Target, the chemotaxis protein CheW: MEGKMRDDLQVVVFYLGKEEYALPIMKVQEINKIEQLTKMPHTPDFMEGIIKLRGQIIPVIDMKKRFKMKVSAETENSRIVVVDFKGQIVGLMVDGVAEVVHLEHENIEAPPAVSKLDTQYVKGLGKKDGRLLVLLDIDGLFTGKEADDLKKANG

Starting minibinder, 93 residues: MVRLFVIKVLYRIILGGEDGQEVVRELMKEFGVPINEIVIHNILIRVYKVEQNLAKELGASKDKEEQKKYFRKYLEENLEKLVKILKKIVENQ

Folding the sequences together gives this model.
């Protein structure tokens, strides 16, 4: 028997284009519709704007822009996934949320060495029901400069 | 009524091991709550955080009676908070 590894990892699965990504549940606060997004001047390209959530101003990041993917128009399925990034609350704009599920640890593998995925923010690759999920490390998602820019927008 | 909904969701998913999305959807229908995907996902986020916190406190224990004891203790300490949270999730969507 393996040691006392924890049971399944719980994740929120979301879409960016045709690809599926996952975030550990403990880093996710909630999922919101995209409503009352306010654009702000002098922000980085990946920063879509801000929203007000229960009296707090939080920055919203376009995840397709952050990953330098092809940008598409938001749809009625687009969502803001509100996450905890190193104690800071940040909204992640995504193309939709697929599900909130358990992911078994034996179905998580290291990414291939030749993959285009940046290992700084990729925790691994998960397999679930024939689907491949890119498991993200939220704390590695933004660099020091990007994190500083996000702090300037947080109210 | 919301209190009973919360208790059933937690018992069936965490102790019962039933599929979370199916349980939440079924109970929303039973309690007359319109099906809403965002509501289902936000309820599951909250339920799975409870599950993970309980698993952390239990460590590797497989003793069902110990698991039930910790679960009951968690409910006694946190039910009112969870009821308020889940009520807001349902009402805000």

The site on CheW consists mostly of strands, with helical Ile25 and Met26 alongside, and the binder meets it with helix 3. Binder His41, Leu44, Ile45 and Tyr48 together cover a hydrophobic patch that includes CheW Val12, Ile25, Ile31, Val97 and Val100. Binder Asn42 and Lys49 hydrogen bond to the backbone of CheW Ile31 and Val28, respectively, and binder Glu51 to CheW Gln10 and His102. At either end, binder Ile38 rests on CheW Lys33 and Arg79, and binder Gln52 on CheW Met26.

All structures and binding changes are computed predictions, not measurements. Each mutant is made from and compared with the current lead, initially the starting design. Target residues are marked as CheW throughout; all others belong to the binder.

E37D+N42G gives a large predicted loss of binding. Asp37 forms a salt bridge with CheW Arg79 that Glu37 did not make, but Gly42 has no side chain to maintain the packing of Asn42 on CheW Glu30 and Ile31 or its hydrogen bond to the target backbone. That loss probably outweighs the new ion pair, and glycine may also loosen helix 3.

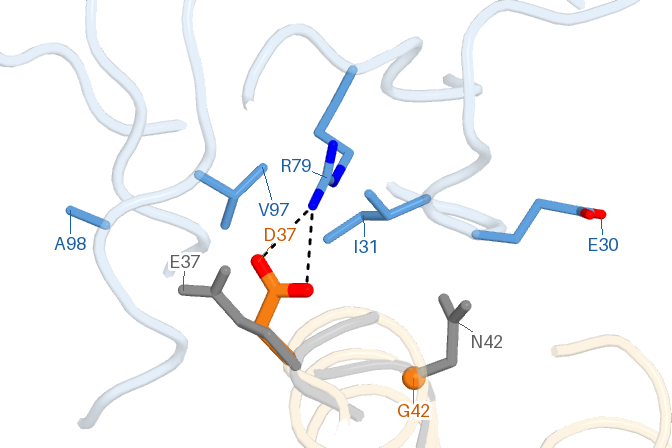
E37D+N42G near CheW Glu30, Ile31 and Arg79, with old side chains in gray, new ones in orange and target residues in blue. Dashes in these pictures mark polar contacts in a single prediction; some don't hold up in repeat predictions, and the text doesn't count them.

With H41F+Q52I, predicted binding is essentially unchanged. Phe41 keeps the contacts of histidine and extends to CheW Ala98 and Glu99, while Ile52 stays on CheW Met26 and also reaches CheW Gln10. Elsewhere, Gln21 in helix 2 gains a hydrogen bond to the backbone of CheW Val100, and Tyr48 meets CheW Ile25. The added contacts bring no net benefit, and the mutations are not kept.

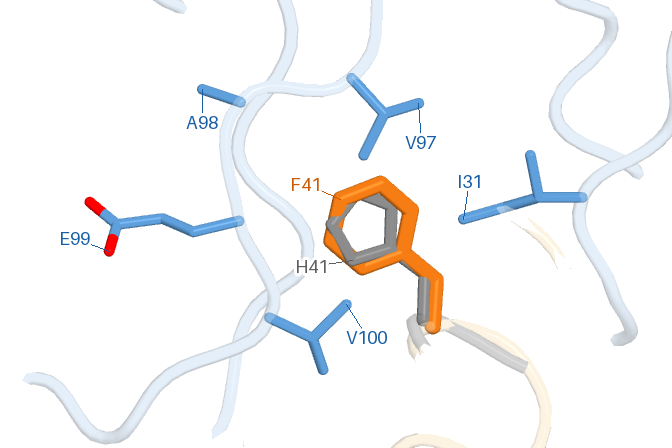
H41F with CheW Ile31 and Val97 through Val100.

The Y48F+Q52N mutant ranks about level with the current lead and is not adopted. Phe48 lies against CheW Gln10, Val100, Val101 and His102 as tyrosine did, adding contact with CheW Ile25 and a backbone hydrogen bond to CheW Gln10. Asn52 still touches CheW Met26, and Gln21 engages CheW Glu99 and Val100. The ring at position 48 therefore seems to matter more than its hydroxyl.

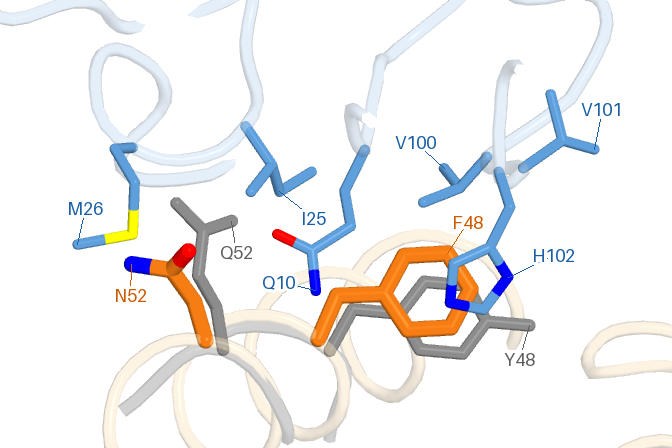
Y48F+Q52N with CheW Gln10, Ile25, Met26 and Val100 through His102.

V6L+G59E is expected to be a stronger binder and becomes the current lead. Neither position 6, in helix 1, nor position 59, in a loop, contacts the target consistently before or after mutation. The pose shifts, however, and Gln21 packs against CheW Glu99 and hydrogen bonds to the backbone of CheW Val100. Because the preceding mutant makes these contacts without benefit, they do not fully explain the gain. An indirect effect on the binder's fold is possible.

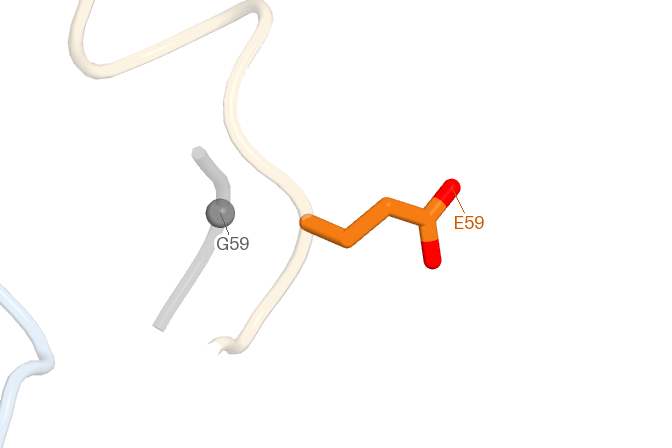
G59E, with the old binder superposed on the new pose and no CheW residue close enough to be drawn.

L58V+A60K+K87E leaves computed binding about where it was, and the current lead stands. The positions lie at the end of helix 3, in the following loop and in helix 4. Neither the old nor the new residues hold a lasting contact with CheW, which is consistent with the neutral result.

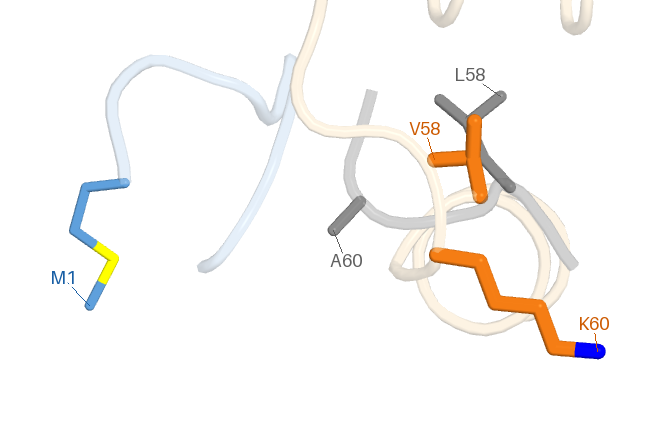
L58V+A60K near CheW Met1.

Computed binding goes down with D19E+Q21T. Loop residue 19 has no persistent target contact as either aspartate or glutamate. Thr21 only grazes CheW Val100, giving up the backbone hydrogen bond and the packing on CheW Glu99. Threonine is probably too short to span the gap that the glutamine amide bridges from helix 2.

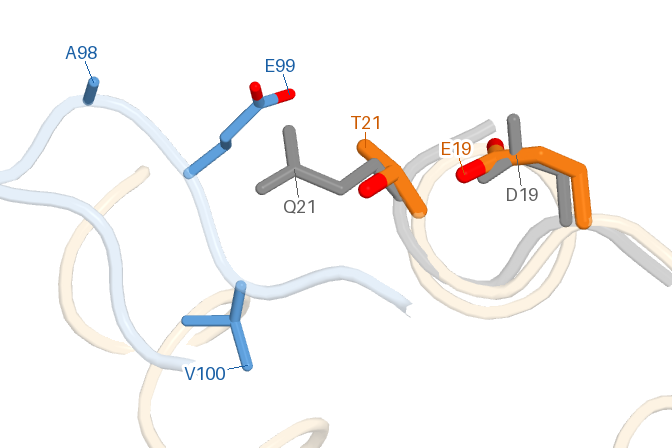
D19E+Q21T near CheW Ala98, Glu99 and Val100.

N42T+E51K ranks far lower than the current lead. Thr42 still touches CheW Glu30 but neither packs on nor hydrogen bonds to CheW Ile31, and Lys51 loses the bond to CheW Gln10. The Gln21 contacts and the packing of Ile45 on CheW Val100 also disappear. Shortening one polar side chain and reversing the charge of another appears to loosen the helix at both ends, although the two effects cannot be separated.

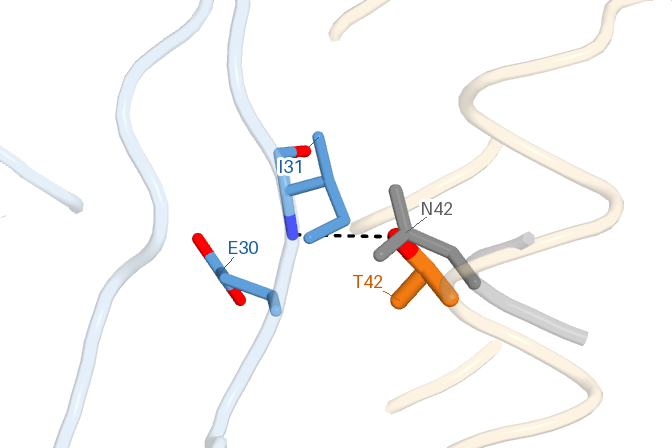
N42T beside CheW Glu30 and Ile31.

For Q21T+I38E+H41F, predicted binding is sharply reduced. Thr21 again falls short of the target backbone. Glu38 trades the packing of isoleucine for a salt bridge with CheW Arg79 and a hydrogen bond to the backbone of CheW Lys33, while Asn42 loses contact with CheW Glu30. Phe41 spreads onto CheW Ala98 and Glu99 as it does in the neutral H41F+Q52I mutant, so the other two mutations are the likelier causes.

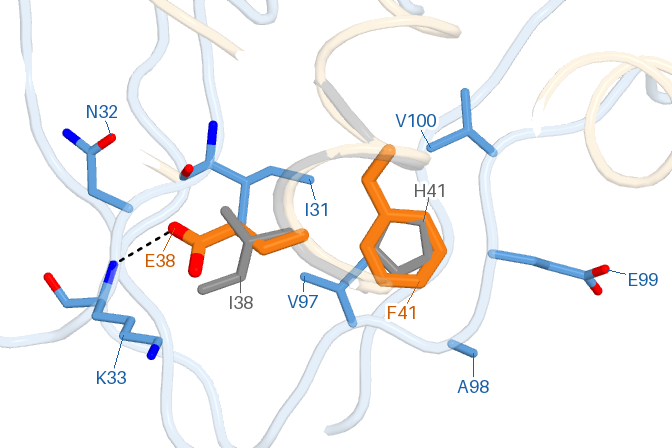
I38E+H41F with CheW Ile31 through Lys33 and Val97 through Val100.

E51T+K62S is expected to be a much weaker binder. Thr51 does not make the hydrogen bond that Glu51 forms with CheW Gln10, whereas loop position 62 has no stable target contact with either side chain. This points to the reach and acceptor oxygens of glutamate as important, though a contribution from K62S is not excluded.

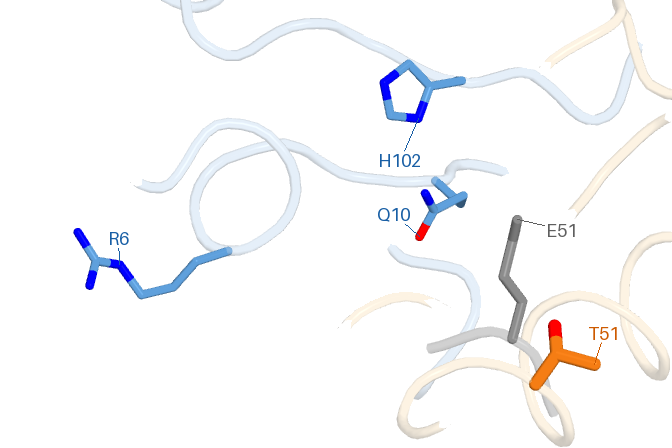
E51T near CheW Arg6, Gln10 and His102.

With I45F+K64Q, computed binding drops steeply. The complex has no reliable predicted arrangement, so new contacts cannot be assigned. In the current lead, Lys64 in helix 4 is outside the interface, while Ile45 nestles among CheW Val12, Ile25, Ile31 and Val100. A rigid phenyl ring is plausibly too large for this central pocket.

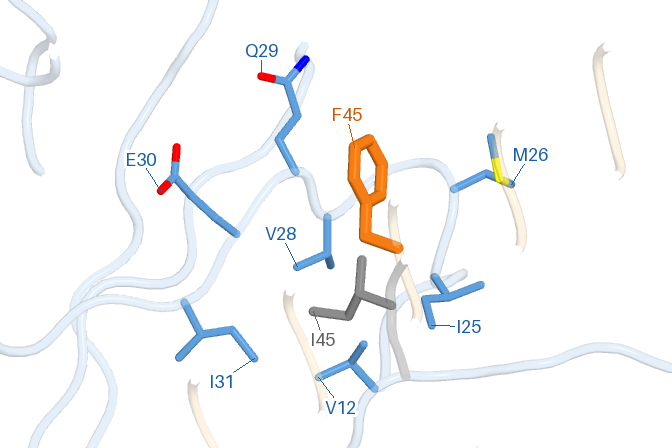
I45F with CheW Val12, Ile25, Met26 and Val28 through Ile31.

H41M+K49Y produces a large predicted loss. Met41 retains the contacts of histidine and adds CheW Glu99. Tyr49 keeps only CheW Met26, losing both the packing on CheW Ile25 and the hydrogen bond to the backbone of CheW Val28. The binder shifts, and Gln21, Ile45 and Glu51 lose their respective contacts with CheW Glu99, Val100 and Gln10. Lysine may suit position 49 because its flexible chain can lie along nonpolar residues while its amine reaches a backbone carbonyl.

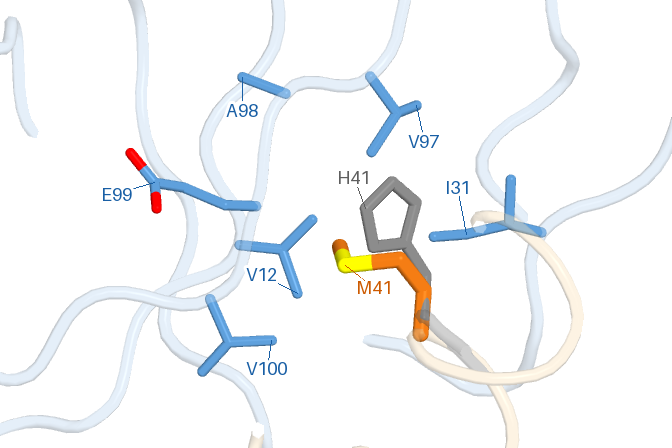
H41M with CheW Val12, Ile31 and Val97 through Val100.

The I38V+N42F mutant ranks far lower, and its placement on CheW is too uncertain for contacts to be read. Valine trims the side chain that lay on CheW Lys33 and Arg79. Phenylalanine is the more drastic change and the likelier cause, as it replaces the small amide bonded to the backbone of CheW Ile31 with a bulky ring that cannot make that bond.

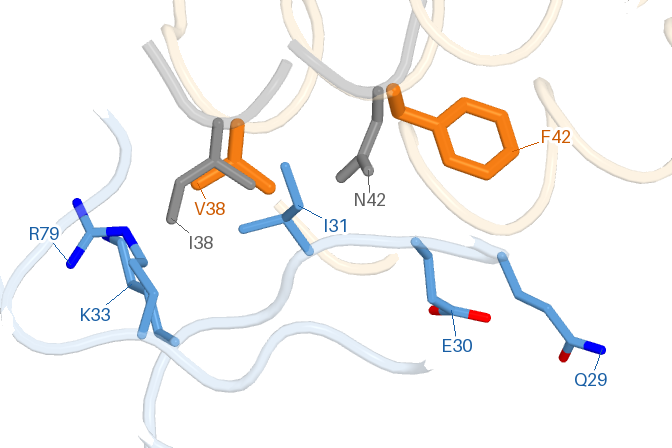
I38V+N42F near CheW Glu30, Ile31, Lys33 and Arg79.

L44F+K49I+E51R greatly reduces predicted binding, again without a dependable model of the complex. The mutations enlarge the residue resting on CheW Val100, remove the amine bonded to the backbone of CheW Val28 and reverse the charge facing CheW Gln10. Any of these changes to helix 3 could contribute.

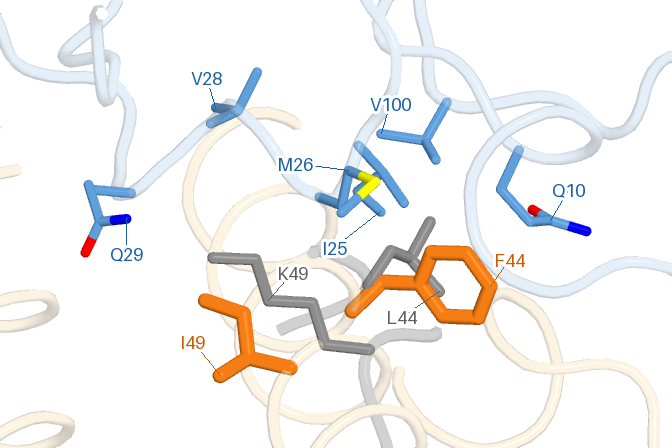
L44F+K49I near CheW Ile25, Met26, Val28 and Val100.

Q21T+I38V+K64A is expected to be a weaker binder. Val38 preserves the packing on CheW Lys33 and Arg79, and position 64 remains outside the interface. Thr21 makes only marginal contact with CheW Val100. The outcome resembles that of D19E+Q21T, suggesting that the missing Gln21 interactions account for much of both losses.

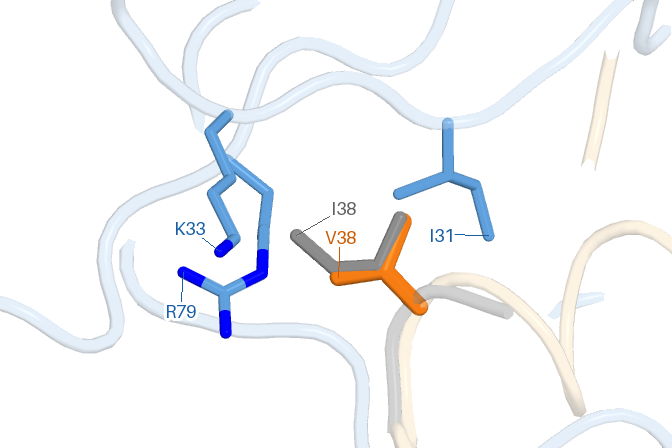
I38V with CheW Ile31, Lys33 and Arg79.

With L4E+H41F+Q52Y, predicted binding is improved, and this mutant replaces V6L+G59E as the current lead while retaining those mutations. Position 4 in helix 1 has no settled target contact in either form. Phe41 gives up CheW Ile31 and lies along CheW Val97, Ala98, Glu99 and Val100, and Tyr52 takes the place of glutamine against CheW Met26. Aromatic rings offer broad surfaces that may suit both the strand and the methionine. No single mutation can be credited, however, particularly as H41F also occurs in mutants that bring no gain.

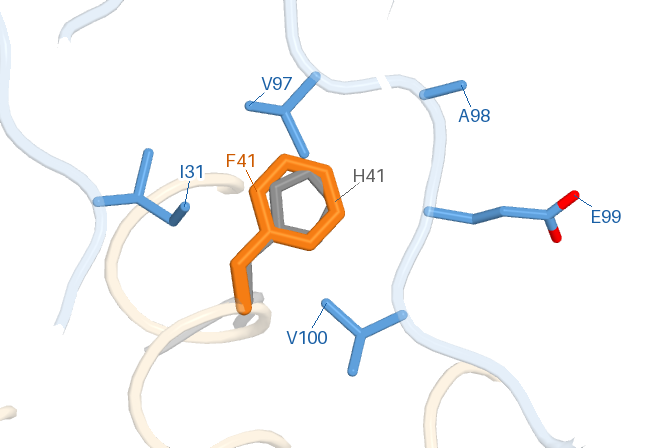
H41F beside CheW Ile31, Val97, Ala98, Glu99 and Val100.

Q21T+I38E lowers computed binding. Glu38 packs on CheW Lys33 and Arg79 as isoleucine did and adds a salt bridge to the arginine. Thr21 loses the backbone hydrogen bond and merely brushes CheW Glu99 and Val100, and the bond between Glu51 and CheW Gln10 also disappears. Once more, a new ion pair seems unable to make up for lost hydrogen bonds.

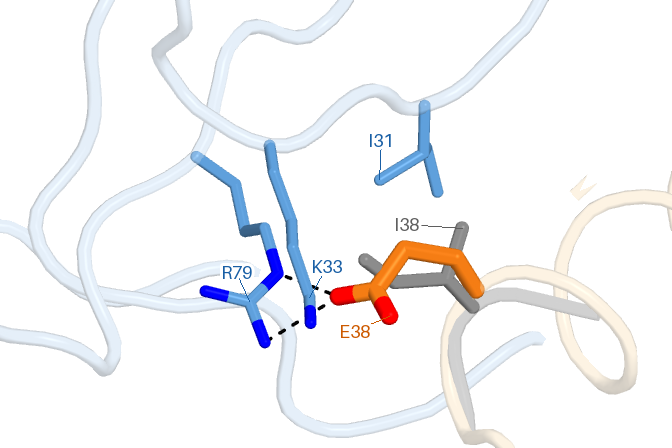
I38E with CheW Ile31, Lys33 and Arg79.

For D19E+E37I+E59G, the predicted loss is large. None of these positions makes a sustained target contact before or after, yet the pose moves: Ile45 leaves CheW Val12, Tyr48 leaves CheW His102, and Glu51 no longer bonds to CheW Gln10. Direct contacts do not explain the shift. E59G reverses part of the earlier V6L+G59E change, which hints that this loop helps position the binder, but the other mutations may also be responsible.

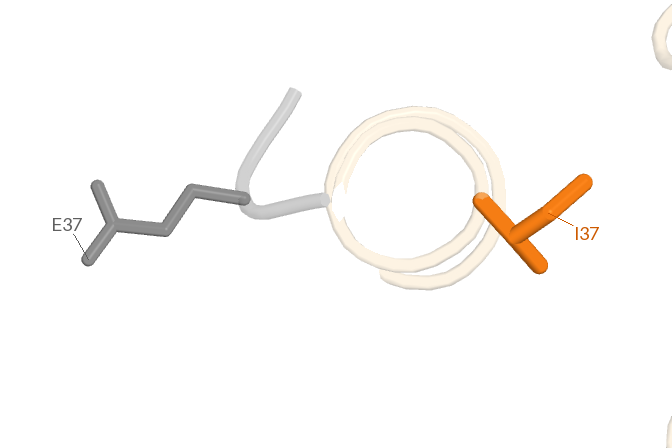
E37I, with the old binder superposed on the new pose and no CheW residue near enough to be drawn.

The best design overall carries L4E+V6L+H41F+Q52Y+G59E. It ranks higher than the starting design, and its interface is predicted with confidence.

Final sequence: MVREFLIKVLYRIILGGEDGQEVVRELMKEFGVPINEIVIFNILIRVYKVEYNLAKELEASKDKEEQKKYFRKYLEENLEKLVKILKKIVENQ

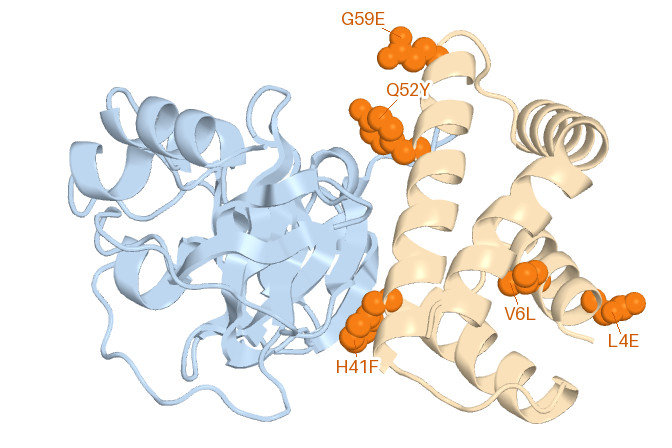
The whole final complex, with CheW in pale blue, the binder in pale orange and the side chains changed by L4E+V6L+H41F+Q52Y+G59E as orange spheres.

The predictions favor a helix that lays closely fitting nonpolar side chains on the patch around CheW Val12, Ile25, Ile31 and Val100. Aliphatic Ile45 occupies the center with Leu44 beside it, and position 48 takes an aromatic ring, either tyrosine or phenylalanine. The best design adds Phe41 along CheW Val97 to Val100 and Tyr52 on CheW Met26, although their separate contributions are unresolved. At the margins, Ile38 lies on CheW Lys33 and Arg79, and Leu58 on CheW Met5.

Around this core, the predictions favor polar side chains of the right length, especially those reaching the target backbone: Gln21 to CheW Val100, Asn42 to CheW Ile31 and Lys49 to CheW Val28. Acidic Glu51 completes the set, hydrogen bonding to CheW Gln10 and His102 and pairing with CheW Arg6 in the final model. Every mutant that replaces one of these residues ranks lower, though each carries other mutations too. The results argue against shortening these side chains or removing their polar groups, against bulky rings at positions 42 and 45, against positive charge at position 51, and against giving up a backbone hydrogen bond for a salt bridge to CheW Arg79. Leu6 and Glu59 are worth retaining as a pair, since predicted binding also responds to residues outside the interface.